Side-chain swaps in a minibinder for 7,8-dihydroneopterin aldolase

The target is 7,8-dihydroneopterin aldolase from Pelagibaculum spongiae.

Target sequence: MSDTVFIHDLQFPAIIGIMDHERLQRQTVSMDIEFTTDISKAAASGNIEDTVSYAEVAERVTELAQNGEYLLVESLAEDSAQLILQSYSAIEQVTIKVAKPDILPNAGAVGVKIERRR

Starting binder sequence: NVEGLSKEEYRRIAAEKLRELIERARRYIREGRASRRNRRALRKGIKRVLAKYVVQAFGLEAYYSLMGILASSVENTYEEFIEVLRRIIEILER

The predicted pose of the binder on its target:
Amino acid sequence: MSDTVFIHDLQFPAIIGIMDHERLQRQTVSMDIEFTTDISKAAASGNIEDTVSYAEVAERVTELAQNGEYLLVESLAEDSAQLILQSYSAIEQVTIKVAKPDILPNAGAVGVKIERRR
Amino acid sequence: NVEGLSKEEYRRIAAEKLRELIERARRYIREGRASRRNRRALRKGIKRVLAKYVVQAFGLEAYYSLMGILASSVENTYEEFIEVLRRIIEILER
Repeated sequence: MSDTVFIHDLQFPAIIGIMDHERLQRQTVSMDIEFTTDISKAAASGNIEDTVSYAEVAERVTELAQNGEYLLVESLAEDSAQLILQSYSAIEQVTIKVAKPDILPNAGAVGVKIERRR
Repeated sequence: NVEGLSKEEYRRIAAEKLRELIERARRYIREGRASRRNRRALRKGIKRVLAKYVVQAFGLEAYYSLMGILASSVENTYEEFIEVLRRIIEILER
């Protein structure tokens, strides 16, 4: 069992989706990212090198989404999970939710939630 | 569908509601409470107004267009956010 680090409600504009208007106009993307890692060493040492930078994770995932112009939220979620697992050997498992809060007027959001393990 | 209101009435009410949200945003600035959390609450309120009035009066395409304009403000300052809202109101009042 490992501790969980989280980024909740990460929001940015991006091109995503298959509808004609989605291909031409950015919409708000909202992501939740949680990953399991052992934080006990960093907590004991106070050394930032002993932990995974959630700020860096957020930045890299945002860039991936904004550059990718994904057709499917599933594809963004999968690529984000693989990016995180491949970049940070200390991460054992990641859970990613990708949502489009604006696409349905009468719903708060639609999207996918996936879990991937090393 | 129009539920007893004209398109001009839907437009006017939407603009009034958006002005109320602008005033709330200005109050947050004055009170030192212009946080990302409060901006997100304002965005949800804007979506609700557009969903309720613009979809009924002008259909989904108009809704998507205005929400796209709003999406540009996700990372903007509160002042830039307010300016985006003013532009949406100008569109509604044309």

All structures and outcomes here are computed predictions, and none has been measured in an experiment.

Problem: Assume Y63N/A71G were introduced into the starting binder, our current lead. Is binding predicted to drop?

Solution: Yes, it is predicted to drop sharply. Both positions lie in the binder's third helix. Y63 hydrogen-bonds to the backbone of target D102 and rests against target P105, while A71 touches target Q27. Both swaps shorten a contacting side chain, and the variant has no reliable bound position. Either could be responsible, and neither is kept.

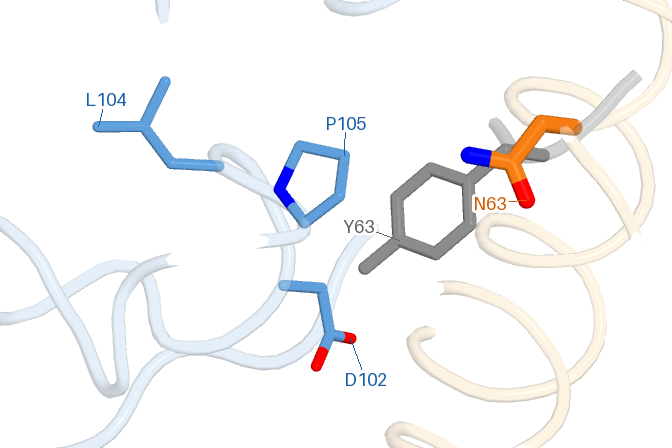
Y63N overlaid on the lead's pose near target D102, L104 and P105, with the old side chain gray, the new one orange and target residues blue. Each close-up shows one of several predicted models, with close polar atoms joined by dashes; the text follows the consensus of the predictions, so the two can differ.

Problem: State whether Y63G is predicted to be favourable or unfavourable for binding.

Solution: Strongly unfavourable. Removing this side chain alone leaves the model unable to place the binder with confidence. Tyrosine probably suits the target loop because its ring can cover P105 while its hydroxyl reaches the D102 backbone. Glycine offers neither and may also loosen the helix. Y63 stays.

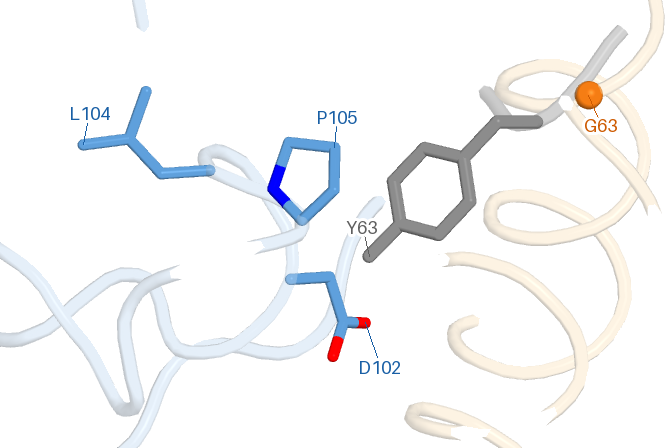
Y63G overlaid on the lead's pose, beside target D102, L104 and P105.

Problem: Say we engineered K47A/Y63N into the binder. Gain, loss, or no real change in predicted binding?

Solution: A large loss. K47, in the binder's second helix, hydrogen-bonds to the backbone of target P101, L104 and A107 and lies against P105. Lysine's charged tip suits exposed backbone carbonyls, and alanine has no such group. No dependable complex emerges, but with Y63 also replaced, K47's share is unknown. Both swaps are discarded.

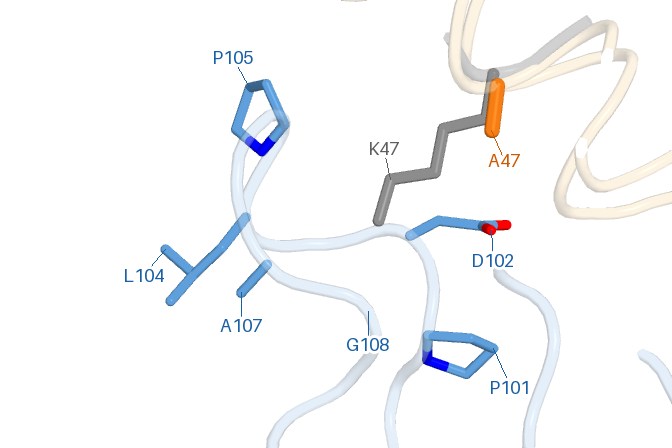
K47A overlaid on the lead's pose, with target P101, L104, P105 and A107.

Problem: Is the G68W variant predicted to be a stronger binder?

Solution: No, it is predicted to be weaker. G68, in the binder's third helix, only grazes target Q25 and R26. Tryptophan presses against target H21, Q25, Q27 and I103 and hydrogen-bonds to the Q25 backbone. These added contacts do not explain the decline, though the large ring may crowd the interface. The lead keeps G68.

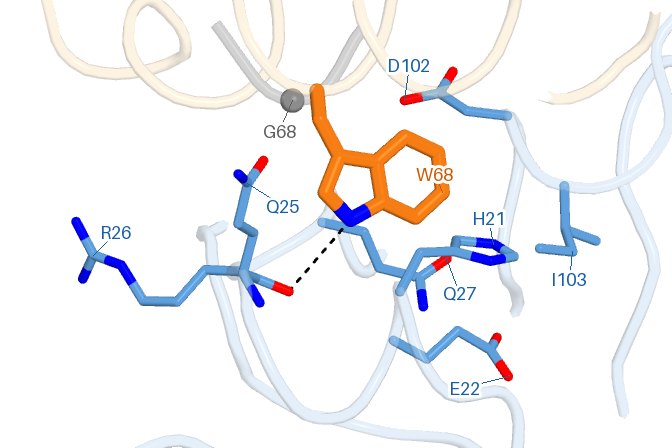
G68W among target H21, Q25, Q27 and I103.

Problem: Assume R40P were introduced. Is binding predicted to drop?

Solution: No, it is predicted to stay about level. In the binder's second helix, R40 forms a salt bridge with target D9 and a hydrogen bond with Q11, and lies against both. Proline makes no lasting contact, so those interactions seem to contribute little, perhaps because water competes well for these polar groups. The swap is not adopted.

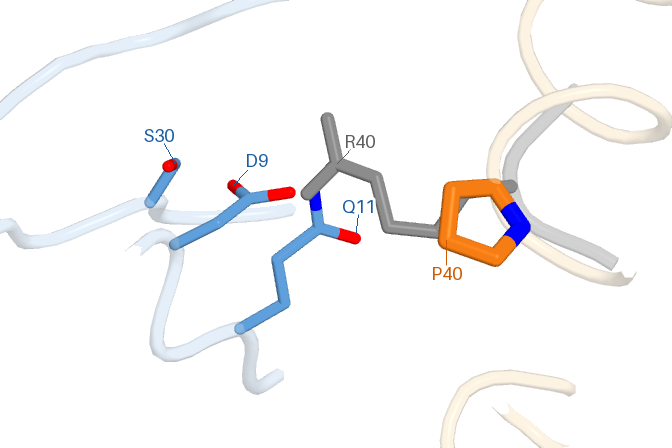
R40P near target D9, Q11 and S30.

Problem: State whether R36T is predicted to be favourable or unfavourable for binding.

Solution: Favourable. R36, also in the binder's second helix, only brushes target D9, and threonine has no persistent contact with the target. The contacts do not account for the improvement. One possibility is that it helps to remove a long, charged side chain from an arginine-rich stretch of the binder. This variant becomes the current lead.

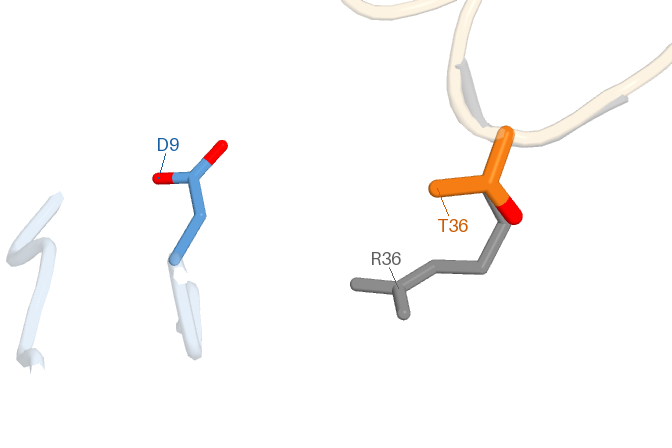
R36T near target D9.

Problem: Say we engineered A71D into the lead. Gain, loss, or no real change in predicted binding?

Solution: A large loss. The methyl group of binder A71 sits against target Q27, whereas the aspartate variant finds no convincing fit. Aspartate is larger and costly to strip of water, and here its charge would come near the acidic target D102. Crowding or repulsion could therefore be the cause. A71 stays.

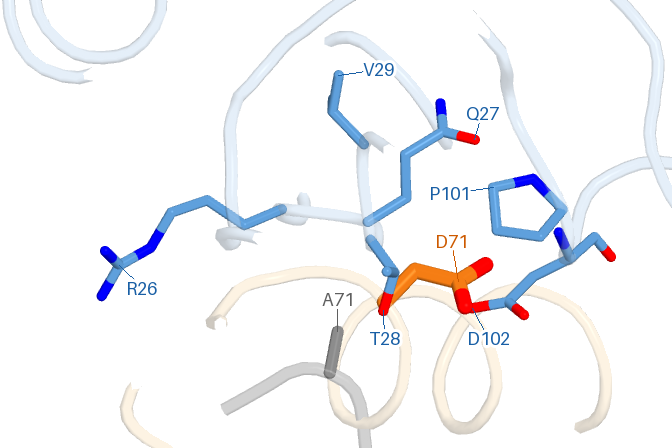
A71D overlaid on the lead's pose, with target Q27, T28 and D102.

Problem: Is the K47W/V74E variant predicted to be a stronger binder?

Solution: No, it is predicted to be far weaker. Tryptophan is unlikely to reproduce the hydrogen bonds from binder K47 to the backbone of target P101, L104 and A107. Glutamate puts a charge where V74, in the binder's third helix, leans on target Q11. The bound arrangement becomes uncertain, and the two effects cannot be separated. The lead is unchanged.

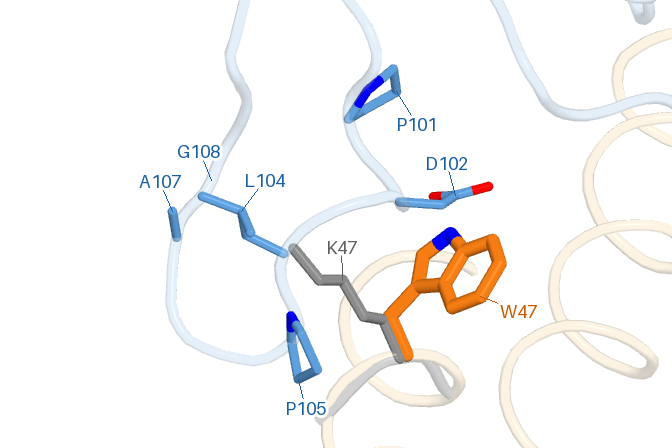
K47W overlaid on the lead's pose, beside target P101, L104, P105 and A107.

Problem: Assume R43S were introduced. Is binding predicted to drop?

Solution: Yes, it is predicted to drop steeply. R43 extends from the binder's second helix to hydrogen-bond with T28 on a target strand. With serine, no trustworthy complex is found. Serine can form hydrogen bonds too, but is probably too short to reach any target partner from here. The swap is rejected.

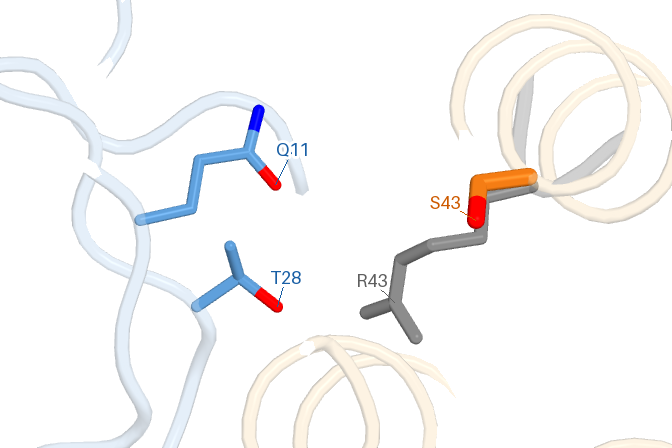
R43S overlaid on the lead's pose, near target Q11 and T28.

Problem: State whether K47G/M67N is predicted to be favourable or unfavourable for binding.

Solution: Strongly unfavourable. Glycine removes the lysine that holds the backbone of the target loop around P105. In the binder's third helix, M67 lies against D102 of that same loop, and asparagine is shorter and more polar. The model cannot settle on a binding mode. Either swap could explain this, and neither is carried forward.

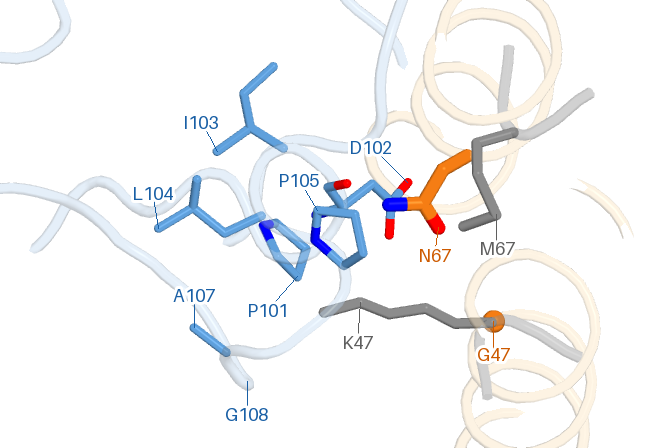
K47G/M67N overlaid on the lead's pose, with target P101, D102, L104, P105 and A107.

Problem: Say we engineered G68S into the lead. Gain, loss, or no real change in predicted binding?

Solution: No real change. Where the binder's glycine scarcely meets the target, serine touches target Q25 and hydrogen-bonds to the R26 backbone. It seems to fit more easily than tryptophan, but the new bond may merely replace one made with water. G68 remains.

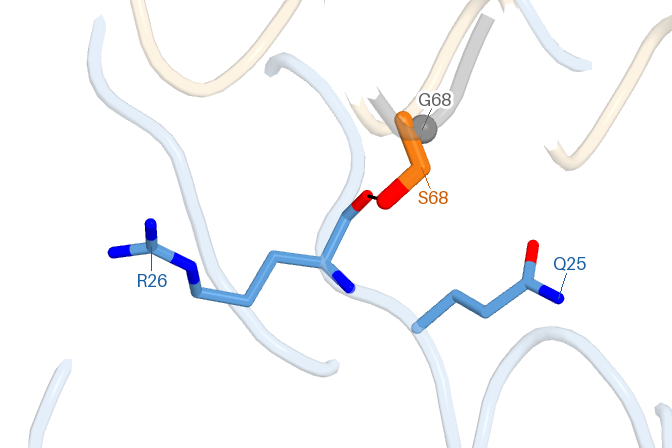
G68S beside target Q25 and R26.

Problem: Is the G68A variant predicted to be a stronger binder?

Solution: No, it is predicted to bind about as well. Alanine turns the glycine's glancing contact into packing against target Q25. Together, the swaps at binder position 68 suggest a space that accepts a small side chain without rewarding it and suits a bulky one poorly. The lead stays as it is.

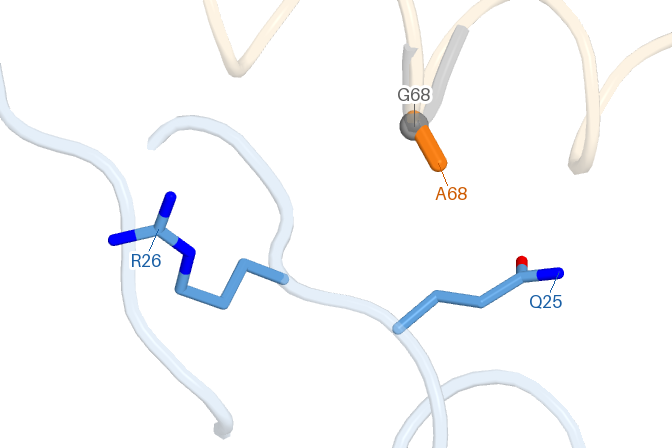
G68A beside target Q25 and R26.

Problem: Assume K47P/Y63Q were introduced. Is binding predicted to drop?

Solution: Yes, a large drop is predicted. Binder K47 and Y63 both touch target P105 and hydrogen-bond to the backbone around it. Proline cannot donate such bonds and may kink the second helix, while glutamine lacks tyrosine's flat ring. The variant has no credible placement, and the cost cannot be divided between the swaps. Both are dropped.

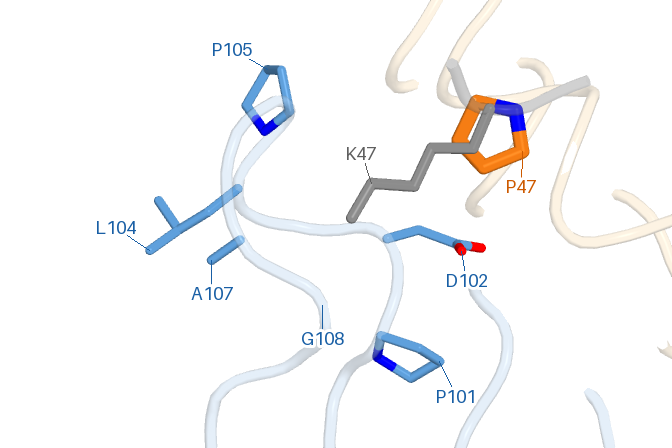
K47P overlaid on the lead's pose, near target P101, L104, P105 and A107.

Problem: State whether R40A/V74I is predicted to be favourable or unfavourable for binding.

Solution: Neither; it looks neutral. Alanine gives up binder R40's salt bridge and backbone hydrogen bond with target D9, along with its contact with Q11. Where V74 meets target Q11, the larger isoleucine meets F12, P13 and T28, and binder E75 gains a salt bridge to target R26. Gains and losses may cancel, although R40P already suggests that the arginine is dispensable. Neither swap is kept.

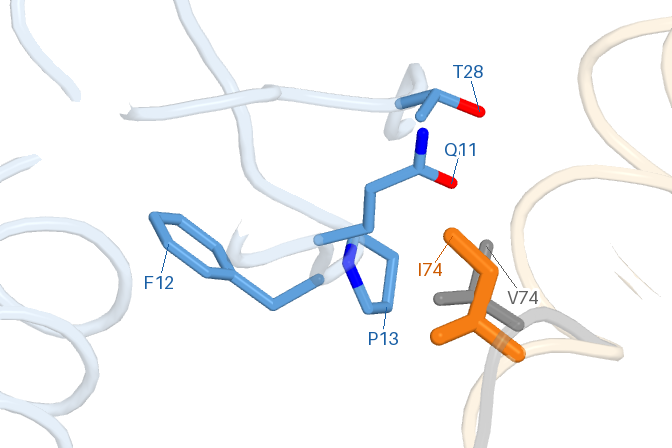
V74I with target Q11, F12, P13 and T28.

Problem: Say we engineered Y64W into the lead. Gain, loss, or no real change in predicted binding?

Solution: A gain. Y64, in the binder's third helix, sits against target H21 and I103 and hydrogen-bonds to the I103 backbone. Tryptophan preserves all of this, reaches target M19, and adds a hydrogen bond from its own backbone to target Q25. Its broader ring probably covers this largely nonpolar patch better while still offering a donor, the ring NH. The current lead now carries R36T/Y64W.

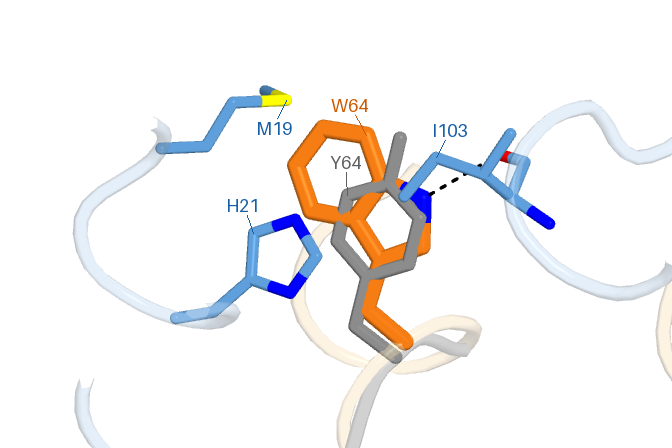
Y64W against target M19, H21 and I103.

Problem: Is the K47W/E75D variant predicted to be a stronger binder?

Solution: No, it is predicted to be much weaker. Tryptophan again replaces the lysine that bonds to the target backbone around P105. E75, in a binder loop after the third helix, touches target P13, and aspartate shortens its reach. No well-defined complex results. Every variant lacking K47 fares badly, which points to the lysine, but each also has a second swap. The lead is retained.

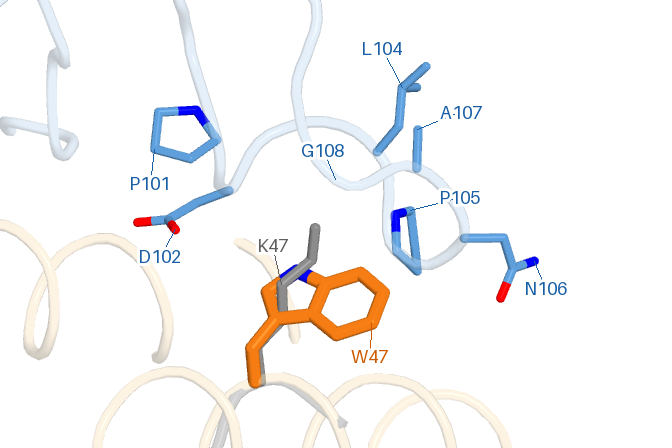
K47W overlaid on the lead's pose, among target P101, L104, P105 and A107.

Problem: Assume M67R were introduced. Is binding predicted to drop?

Solution: Yes, it is predicted to drop heavily. Binder M67 rests on target D102, so arginine might seem to offer a salt bridge, yet the variant cannot be placed reliably. The site may need methionine's uncharged packing, and a bulky positive group could be hard to fit near target K100 and binder K47. M67 stays.

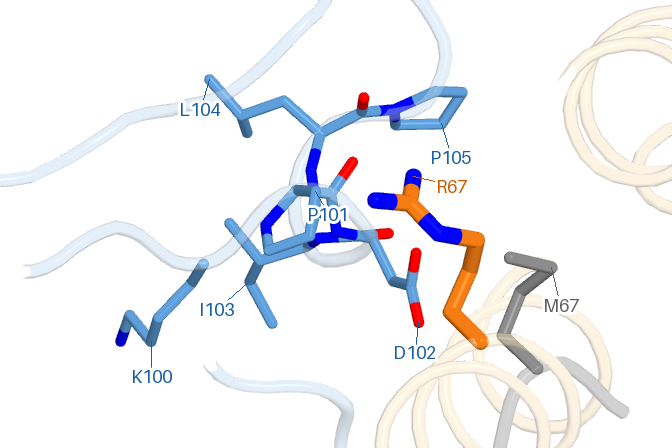
M67R overlaid on the lead's pose, with target K100, P101, D102 and I103.

Problem: State whether R43H/E75Q is predicted to be favourable or unfavourable for binding.

Solution: Favourable. Binder H43 trades the arginine's hydrogen bond to target T28 for packing and a hydrogen bond with target D102. The T28 bond is thus replaceable, and histidine, unlike serine, appears long enough to find another partner. Binder Q75 keeps the contact with target P13 and adds F12, nonpolar neighbours that may prefer an uncharged side chain. Elsewhere, the backbone of binder S65 bonds to target Q25, binder A71 gains contact with target T28, and binder V74 leaves target Q11. Neither swap can be credited alone, and both are carried forward.

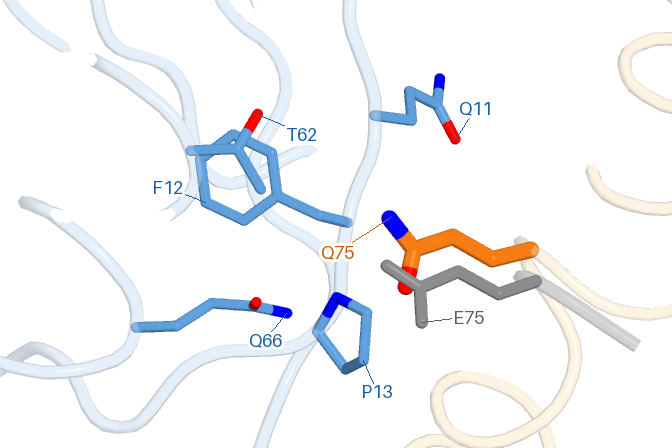
E75Q near target Q11, F12 and P13.

The best design overall carries R36T/R43H/Y64W/E75Q. It has a confidently modelled interface and is predicted to bind far better than the starting binder.

Final binder sequence: NVEGLSKEEYRRIAAEKLRELIERARRYIREGRASTRNRRALHKGIKRVLAKYVVQAFGLEAYWSLMGILASSVQNTYEEFIEVLRRIIEILER

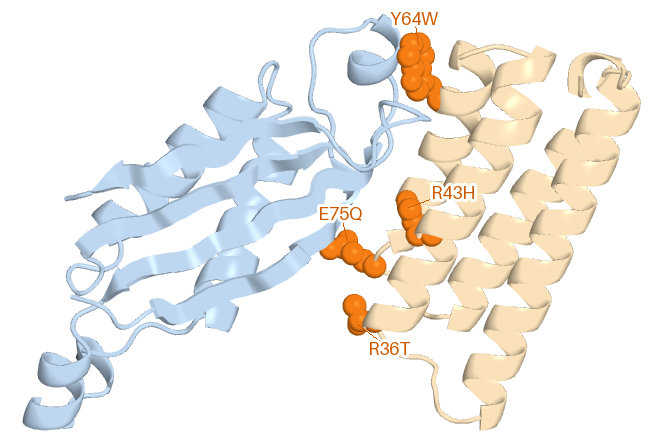
The whole final complex, with the target pale blue, the binder pale orange and side chains that differ from the start as orange spheres.

The predictions favour a binder that grips the target loop from P101 to A107. Binder K47 and Y63 supply hydrogen bonds to its backbone and join the nonpolar A51, V55 and L60 around target P105. The evidence for Y63 is direct, while that for K47 comes only from paired swaps. Beside target D102, the models favour uncharged methionine at binder position 67. Position 43 seems to need a polar side chain with enough reach, such as arginine or histidine.

At binder position 64, the predictions favour a large aromatic ring with a hydrogen-bond donor, facing target M19, H21 and I103. Positions 68 and 71 are best left small. Near target F12 and P13, valine or isoleucine at 74 and glutamine at 75 appear suitable, though none is tested alone. Threonine is preferred to arginine at 36, and the salt bridge from binder R40 to target D9 appears optional.

The swaps the predictions warn against are those that strip away Y63 or, probably, K47, and those that put serine at 43, arginine at 67, tryptophan at 68 or aspartate at 71.